The target was a peptidase S24/S26A/S26B/S26C domain-containing protein from Candidatus Curtissbacteria, possibly a single domain of it: MRLLPFSRFIVHEHSMIPAYKPGDHVLTFNWSLPRVGDVVVFMQQGKSFIKRIEKVENGEVFISGDNKKESAKFSPIDQKDIIGKVIFRY

The starting binder was a 117-residue nanobody: QWQLVESGGGLVQAGGSLRLSCTASGFTLSTYHTGWYRQTAGNEREWVAFIITVGIKIYADSVKGRFTISRDNAKNTVYLQMNSLKPEDTAVYYCAAQDADTWEESWGQGTPVTVSS

Co-folded model of the target and the binder:
Amino acid sequence: MRLLPFSRFIVHEHSMIPAYKPGDHVLTFNWSLPRVGDVVVFMQQGKSFIKRIEKVENGEVFISGDNKKESAKFSPIDQKDIIGKVIFRY
Amino acid sequence: QWQLVESGGGLVQAGGSLRLSCTASGFTLSTYHTGWYRQTAGNEREWVAFIITVGIKIYADSVKGRFTISRDNAKNTVYLQMNSLKPEDTAVYYCAAQDADTWEESWGQGTPVTVSS
């Protein structure tokens, strides 16, 4: 188990344009509680995604992409599926 | 050899202040994500504050507004300024660093802090 709460990911999707573009590297902090406005990396069915938190309600986290023309709609996700909050882009 | 050495712990009355130092030798802290943890007897270590390579600072909710993390690259040292101390802050404080490229982790030996009422 890792003793420090950081992970790095490469953005491959277009759903967070213009803030995050394919090829960007992001650093996550993995020990934060989800809050509205946070950008998070989460896992679904073995794939990772980057999205913004729109609402947190009754343990469910509602997410969307910043690029409304390119984003798939997602069902609310469980907090446990969130890997971490994006804190830096390189 | 690589080392992280904590210092600055001690006994202080509630409401007081302490500054902890974490000095690295054998490697350059500015290329590491660095942070502070604390542990009370019988409990798991809990994180307190982090400073990442680019200088972004992250605090646990229990210490926000009272503690400040900072880095002095010339001294290869990370600091934790602890103000408005409470008896609940009593713990052994540990410094840890993670290489931003290899993710290899290093820990210090701990410095005890006691806050008396």
């Amino acid at each position: 188990m890792r003793l420090l709460p950081f992970s790095r990911f490469i953005v491959h999707e277009h759903s967070m344009i213009p803030a995050y573009k394919p090829g960007d590297h992001v650093l996550t902090f993995n020990w934060s509680l989800p809050r509205v406005g946070d950008v998070v990396v989460f896992m679904q069915q073995g794939k990772s995604f980057i999205k913004r938190i729109e609402k947190v309600e009754n343990g469910e986290v509602f997410i969307s992409g910043d690029n409304k023309k390119e984003s798939a709609k997602f069902s609310p996700i469980d907090q446990k599926d969130i890997i971490g909050k994006v804190i830096f882009r390189y | 050899q690589w080392q992280l050495v904590e210092s600055g712990g001690g006994l202080v009355q509630a409401g007081g202040s302490l500054r902890l130092s974490c000095t690295a030798s054998g490697f350059t802290l500015s290329t590491y994500h660095t942070g502070w943890y604390r542990q009370t007897a019988g409990n798991e270590r809990e994180w307190v504050a982090f400073i990442i390579t680019v200088g972004i600072k992250i605090y646990a909710d229990s210490v926000k507004g009272r503690f400040t993390i900072s880095r002095d690259n010339a001294k290869n040292t990370v600091y934790l300024q602890m103000n408005s101390l409470k008896p609940e802050d009593t713990a052994v404080y540990y410094c840890a660093a993670q290489d931003a490229d290899t993710w290899e982790e290093s820990w210090g030996q701990g410095t005890p802090v006691t806050v008396s009422s």

Numbering runs sequentially along each chain and follows no antibody scheme. All structures and binding effects were computed, and none was measured.

The site was a largely hydrophobic patch built from target strand residues F6, R8, L27, F29, I87 and F88 and loop residues L4, P5, W31, L33 and R35. The nanobody's CDR2 lay across its aromatic side chains, assisted by H33 of CDR1 and framework residues Y37 and W47. CDR3 ran along the target's N-terminal stretch, and binder D61 formed a salt bridge with target R35. Each round started from the best design so far, the parent sequence.

Round 1 made the substitution I58L in CDR2, where the isoleucine rested against target F29. The variant's predicted affinity was maintained, and the parent sequence was kept. Leucine reached target F6 and I87 as well as F29. An aliphatic side chain of the same volume apparently fitted, although touching more neighbours brought no advantage.

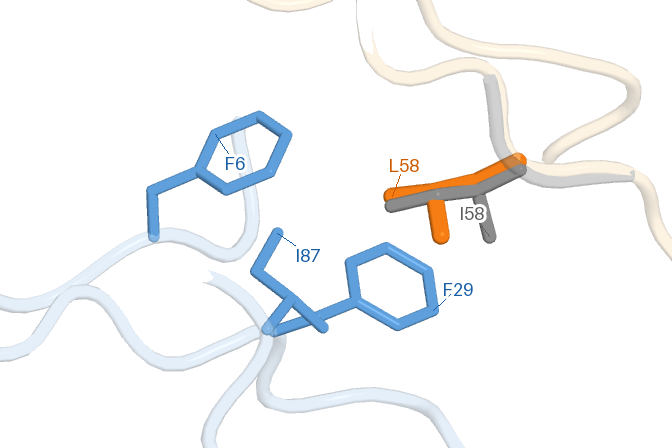
Binder I58L with target F6, F29 and I87, showing the old side chain in gray, the new one in orange and target residues in blue. These views use one predicted model apiece and draw its polar contacts as dashes; a bond that most other predictions lack is treated as absent in the text.

Round 2 tried F50Y in CDR2, at a phenylalanine nestled among target P5, F6, F29 and W31. According to the prediction, this made the binder worse at holding the target, and it was dropped. The variant could not be placed reliably on the site. Tyrosine differs only by a hydroxyl, so the likely cost was burying a polar group in a snug, nonpolar space.

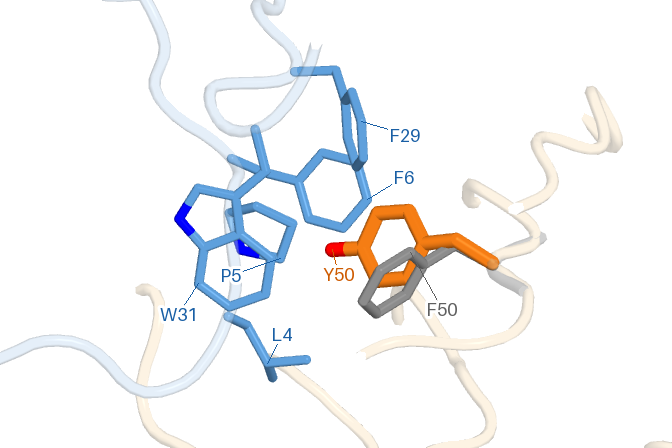
Binder F50Y, overlaid on the parent's pose, with target L4, P5, F6, F29 and W31.

Round 3 introduced E104G in CDR3, where the glutamate had no lasting contact with the target. Here the substitution kept modelled binding steady, and the parent sequence stood. Glycine did not engage the target either, though binder I58 picked up target F6. This side chain seemed to matter little to the interface.

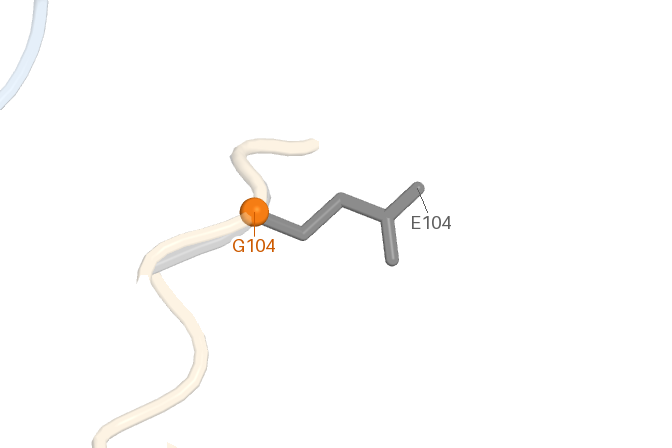
Binder E104G, with no target residue near enough to be drawn.

Round 4 combined T31N and Y32H in CDR1 with I58L. Neither CDR1 residue touched the target consistently, while I58 lay on target F29. The computed binding outlook was neutral, and none of the three was kept. The new CDR1 side chains stayed out of contact, L58 met target F6 and F29, and binder K64 was no longer close to the like-charged target R35. Easing that repulsion might have been expected to help, but no net benefit appeared.

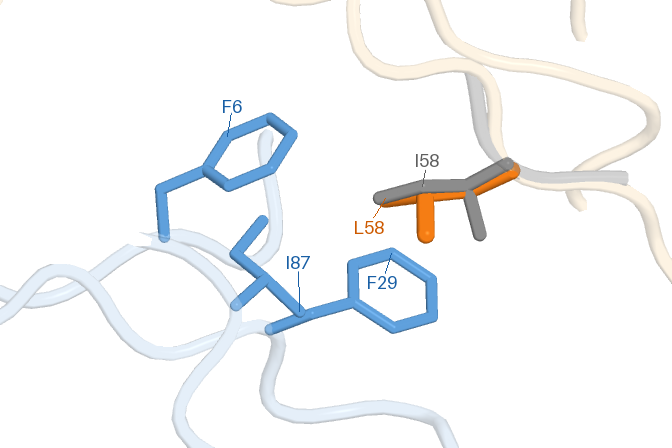
Binder I58L with target F6, F29 and I87.

Round 5 brought together V54I in CDR2 with Q98D and E105H in CDR3. In the parent, V54 touched target F88, Q98 touched target L4, and E105 lay against target L3 and L4. For this binder, the set was predicted to be binding-neutral, and it was not adopted. I54 stayed on target F88, D98 kept the L4 contact and hydrogen-bonded to the target backbone at L3 and L4, and H105 met target M1 and L3, bonding to the backbone of M1. Binder I58 gained target F6, but binder W103 lost target F6, S7 and R8. Gains and losses may simply have cancelled.

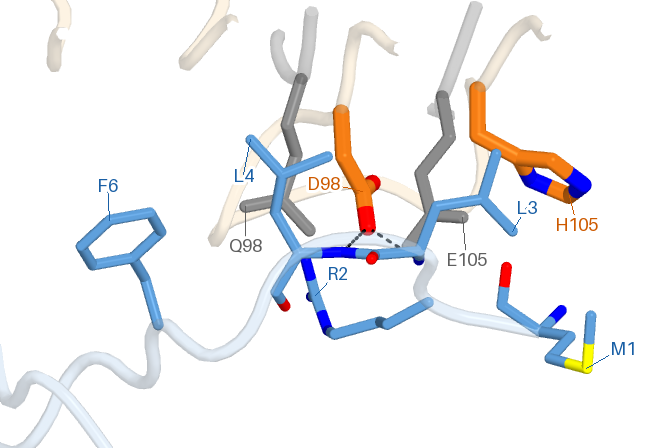
Binder Q98D and E105H with target M1, R2, L3, L4 and F6.

Round 6 tested I52Y in CDR2, where the isoleucine sat among target F6, L27 and I87. Computed against the parent sequence, the outcome was negative for binding, so isoleucine stayed. No dependable bound arrangement emerged. A long, rigid phenol was probably too much for a space that suited a compact aliphatic group.

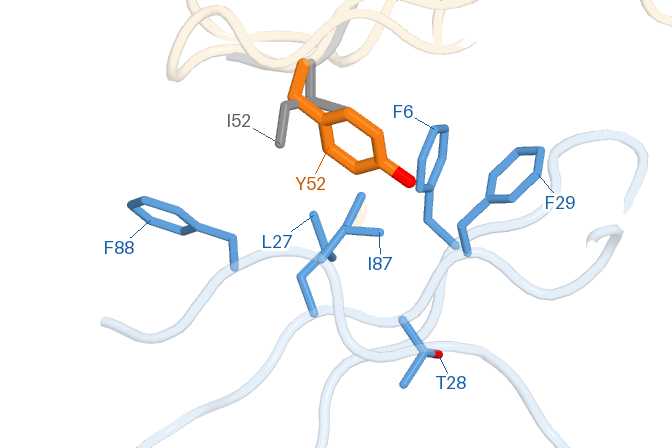
Binder I52Y, overlaid on the parent's pose, with target F6, L27, T28, F29, I87 and F88.

Round 7 made I58M, again replacing the isoleucine on target F29. The variant's predicted affinity decreased, and it was set aside. Its placement was too uncertain for contacts to be read. Since leucine had been tolerated, hydrophobicity alone seemed insufficient, and the position may have preferred a short, branched side chain to a longer, flexible one.

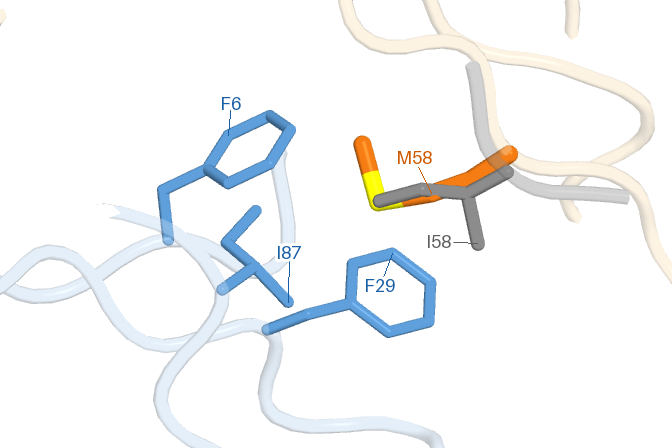
Binder I58M with target F6, F29 and I87.

Round 8 tried V54L, at the valine touching target F88. The prediction had this variant holding the target less well, and the parent sequence was retained. There was no trustworthy model of the complex. Isoleucine had passed in round 5, albeit in company, so the trouble may have been leucine's shape, which branches farther from the backbone and could crowd the target's ring.

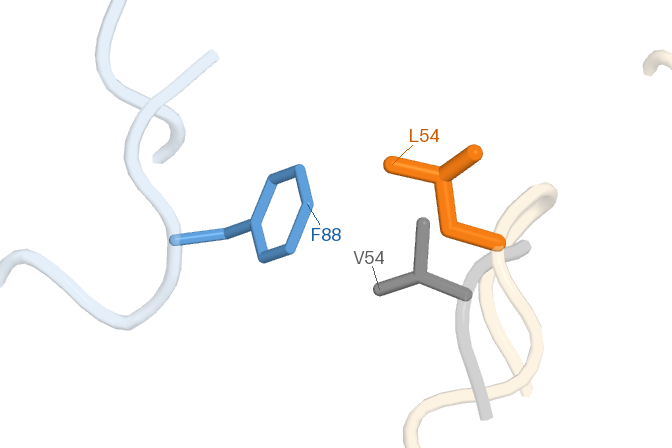
Binder V54L with target F88.

Round 9 introduced A100Q in CDR3, where the alanine only grazed target R8. Here predicted binding held steady, and the substitution was not taken forward. Q100 hydrogen-bonded to target R8 through its own backbone, an interaction that needs no glutamine side chain, which may be why the larger residue added nothing.

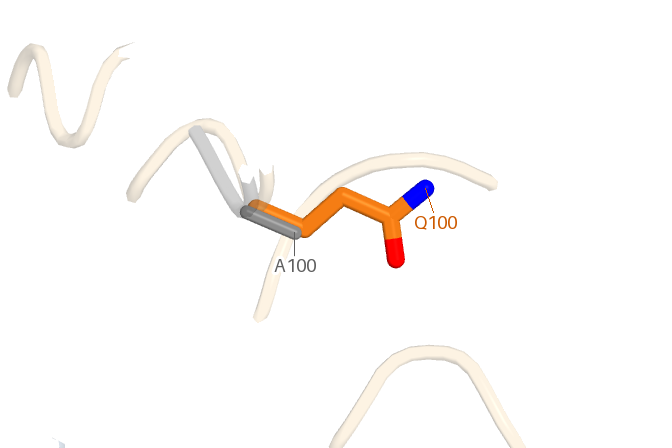
Binder A100Q, with no target residue near enough to be drawn.

Round 10 combined I58Y, Q98M and W103Y. I58 had touched target F29, Q98 target L4, and the CDR3 tryptophan target F6, S7 and R8. The modelled outlook for binding was negative, and the set was discarded. The variant found no convincing position on the target. Tyrosine at 58 was a plausible suspect, given the methionine result, but the three effects could not be separated.

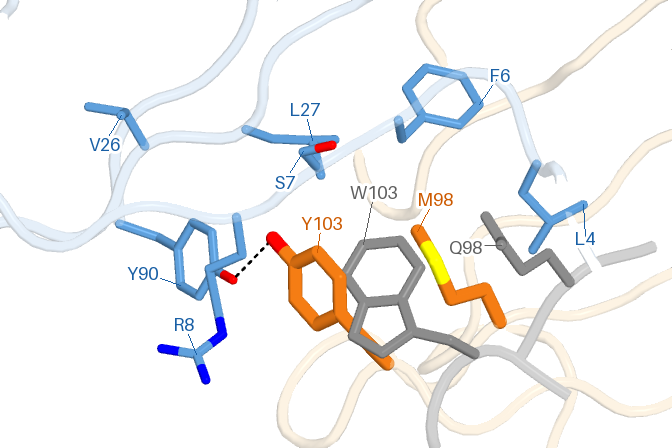
Binder W103Y and Q98M with target L4, F6, S7, R8, V26, L27 and Y90.

Round 11 made E105T, at the CDR3 glutamate lying against target L3 and L4. For this binder, the substitution was predicted to help binding greatly, and the variant became the parent sequence. The threonine itself made no persistent contact, but its neighbours adjusted: binder Q98 moved from target L4 to P5, binder W103 added target L4, and binder I58 added target F6. Removing a carboxylate from beside two leucines may have relieved a desolvation cost. Histidine had also removed that charge in round 5, among other changes and without a gain, so threonine's small size may have mattered too, by letting CDR3 settle.

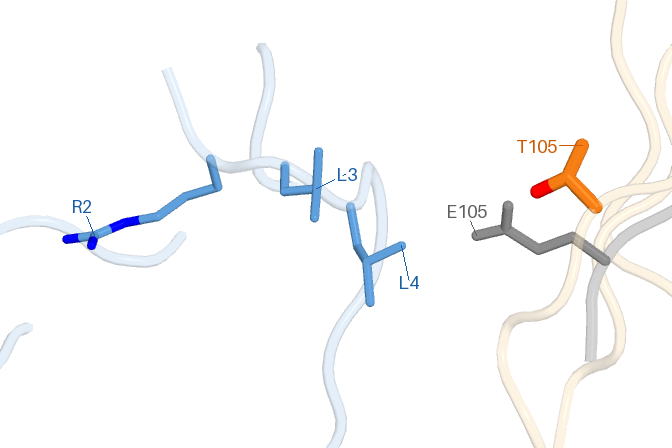
Binder E105T with target R2, L3 and L4.

Round 12 put H33F, F50Y and W103R into that new parent. H33 had touched target F6, F50 target P5, F6, F29 and W31, and W103 target L4, F6, S7 and R8. Against the parent sequence, the computed outcome was strongly negative, and nothing was carried forward. The complex could not be modelled with confidence. F50Y had already been harmful alone and probably contributed, while the shares of the other two remained unknown.

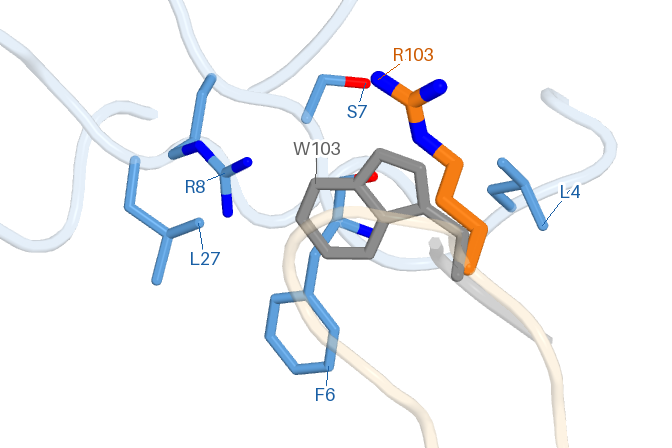
Binder W103R, overlaid on the parent's pose, with target L4, F6, S7, R8 and L27.

Round 13 combined V54A, Q98Y and W103E. V54 had rested on target F88, Q98 on target P5, and W103 on target L4, F6, S7 and R8. The variant's predicted affinity increased, and it became the parent sequence, with all three substitutions joining E105T. A54 still touched target F88, which binder I52 now reached as well. Y98 covered target P5 and F6, while E103 kept only target L4. The smaller alanine may have let CDR2 sit closer, and the tyrosine may have taken over the tryptophan's contact with F6, but no single substitution could be credited.

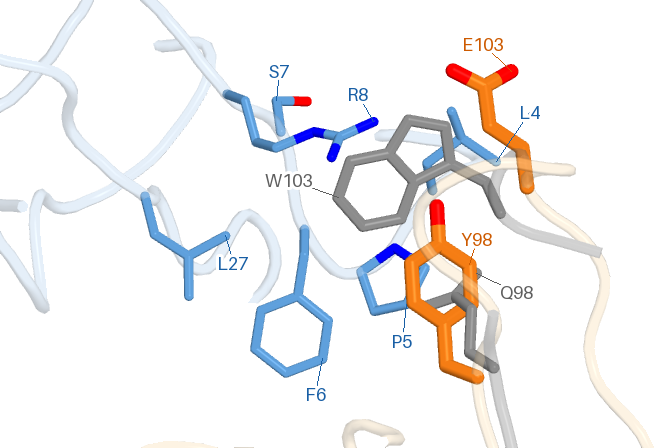
Binder W103E and Q98Y with target L4, P5, F6, S7, R8 and L27.

Round 14 paired I56R in CDR2 with the reversions Y98Q and E103W. I56 had lain on target F88, Y98 on target P5 and F6, and E103 on target L4. According to the prediction, the binder became far worse at holding the target, so the parent sequence stood. R56 left target F88 for I87, touching it and hydrogen-bonding to its backbone. Q98 kept only target P5, and W103 recovered its earlier contacts. Trading hydrophobic cover on F88 for a charged group was a likely cost, though undoing part of round 13 could also have contributed.

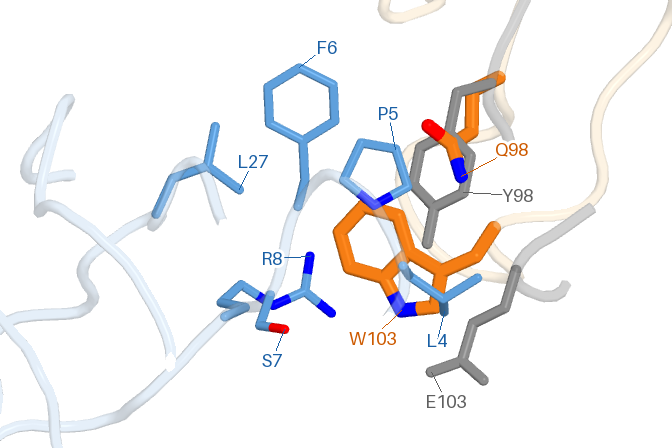
Binder Y98Q and E103W with target L4, P5, F6, S7, R8 and L27.

Round 15 tested I58F, at an isoleucine that now touched both target F6 and F29. Here the substitution lowered predicted binding sharply and was rejected. No reliable pose was obtained. A ring beside two target phenylalanines might look attractive, but together with the leucine, methionine and tyrosine variants, this suggested room only for a compact aliphatic side chain.

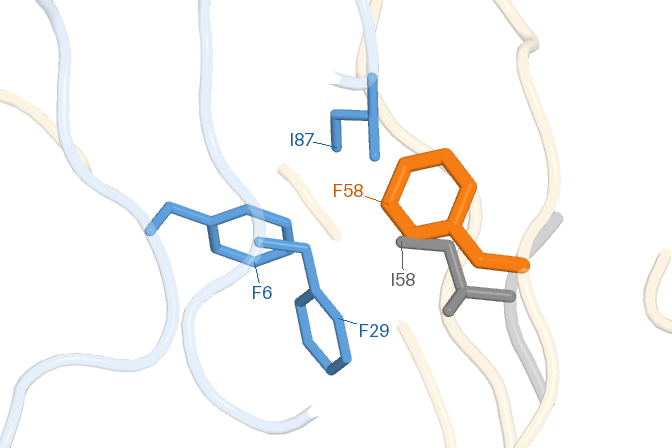
Binder I58F with target F6, F29 and I87.

Round 16 made I56D, replacing the isoleucine on target F88. The predicted binding outlook was negative, and isoleucine was kept. Aspartate still touched F88, so the loss probably lay in the chemistry of the contact, since a carboxylate gives up water against a phenyl ring and gets little back. That reading also fitted the arginine variant of round 14.

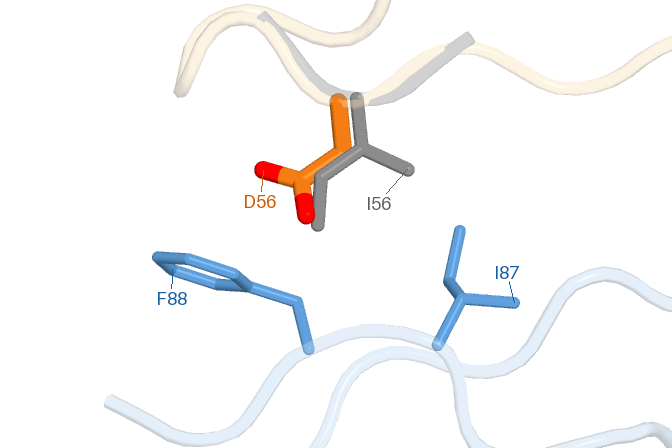
Binder I56D with target I87 and F88.

Round 17 combined F50H, Y98H and D101E. F50 had contacted target P5, F6, F29 and W31, Y98 target P5 and F6, and D101 of CDR3 had formed a salt bridge with target R8. For this binder, the set was computed to hinder binding severely, and it was dropped. H98 and E101 preserved their predecessors' contacts, but H50 kept only target F6 and F29. Binder A100 lost its backbone hydrogen bond to target R8, while binder H33 gained target L27. The smaller, more polar ring at 50 was the likeliest cause, although it was not tested alone.

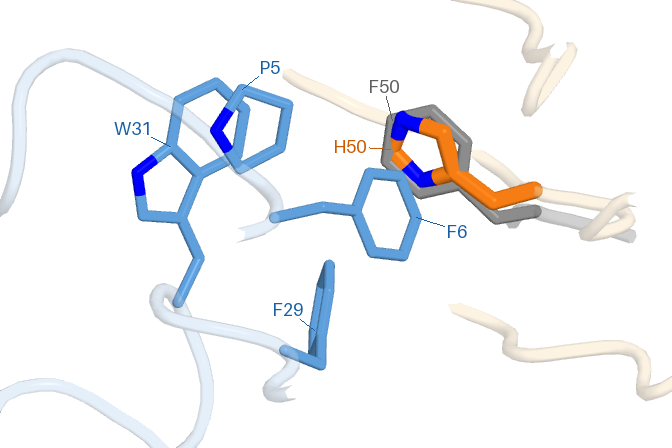
Binder F50H with target P5, F6, F29 and W31.

Round 18 tried Y98Q by itself, at the tyrosine covering target P5 and F6. Computed against the parent sequence, binding was essentially flat, and tyrosine stayed. Glutamine touched both residues and hydrogen-bonded to the backbone of target F6. Elsewhere, binder H33 gained target L27, binder R45 gained target M1, and binder W47 bonded to the backbone of target W31, while binder I58 and E103 lost target F6 and L4, respectively. The ring therefore seemed dispensable. This pointed to V54A, W103E or both for the gain in round 13, and to I56R, E103W or both for the loss in round 14.

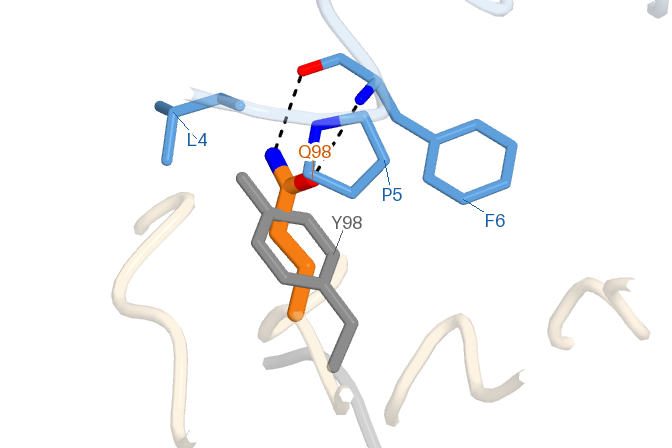
Binder Y98Q with target L4, P5 and F6.

The best design overall came from round 13 and carried V54A, Q98Y, W103E and E105T: QWQLVESGGGLVQAGGSLRLSCTASGFTLSTYHTGWYRQTAGNEREWVAFIITAGIKIYADSVKGRFTISRDNAKNTVYLQMNSLKPEDTAVYYCAAYDADTEETSWGQGTPVTVSS

It was predicted to bind far better than the starting nanobody, with moderate confidence in the modelled interface.

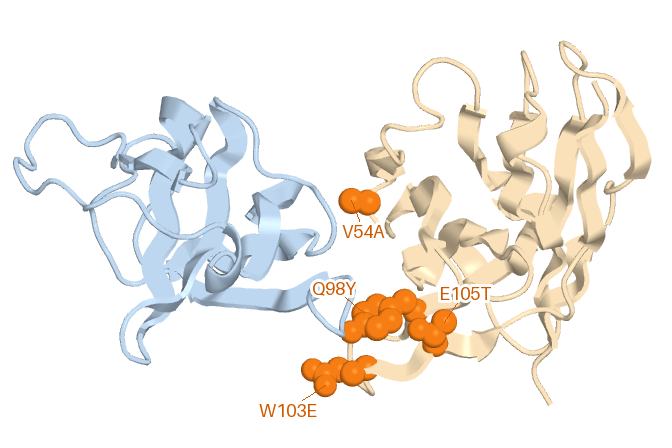
The whole final complex, with the target in pale blue, the binder in pale orange and the side chains that differ from the start as orange spheres.

What the predictions favored against this target was a closely fitted hydrophobic CDR2. On the binder, that meant phenylalanine at 50 against target P5, F6, F29 and W31, isoleucine at 52 against target F6, L27, I87 and F88, a nonpolar residue such as isoleucine at 56 against target F88, and isoleucine or leucine at 58 against target F6 and F29. Alanine sufficed at 54. Binder H33, Y37 and W47 completed the packing, and salt bridges from binder D61 to target R35 and from binder D101 to target R8 flanked it, though their worth was never isolated.

CDR3 allowed more freedom. The clearest predicted gain came from threonine in place of glutamate at 105, beside target L3 and L4, while 98 accepted tyrosine or glutamine, and 103 did not need its tryptophan in the best design. The predictions disfavored polar rings at 50, a bulky ring at 52, leucine at 54, charge at 56, and long or aromatic side chains at 58. Additional contacts and hydrogen bonds often left predicted binding unchanged, so the better guide was whether a side chain matched the size and polarity of the surface beneath it.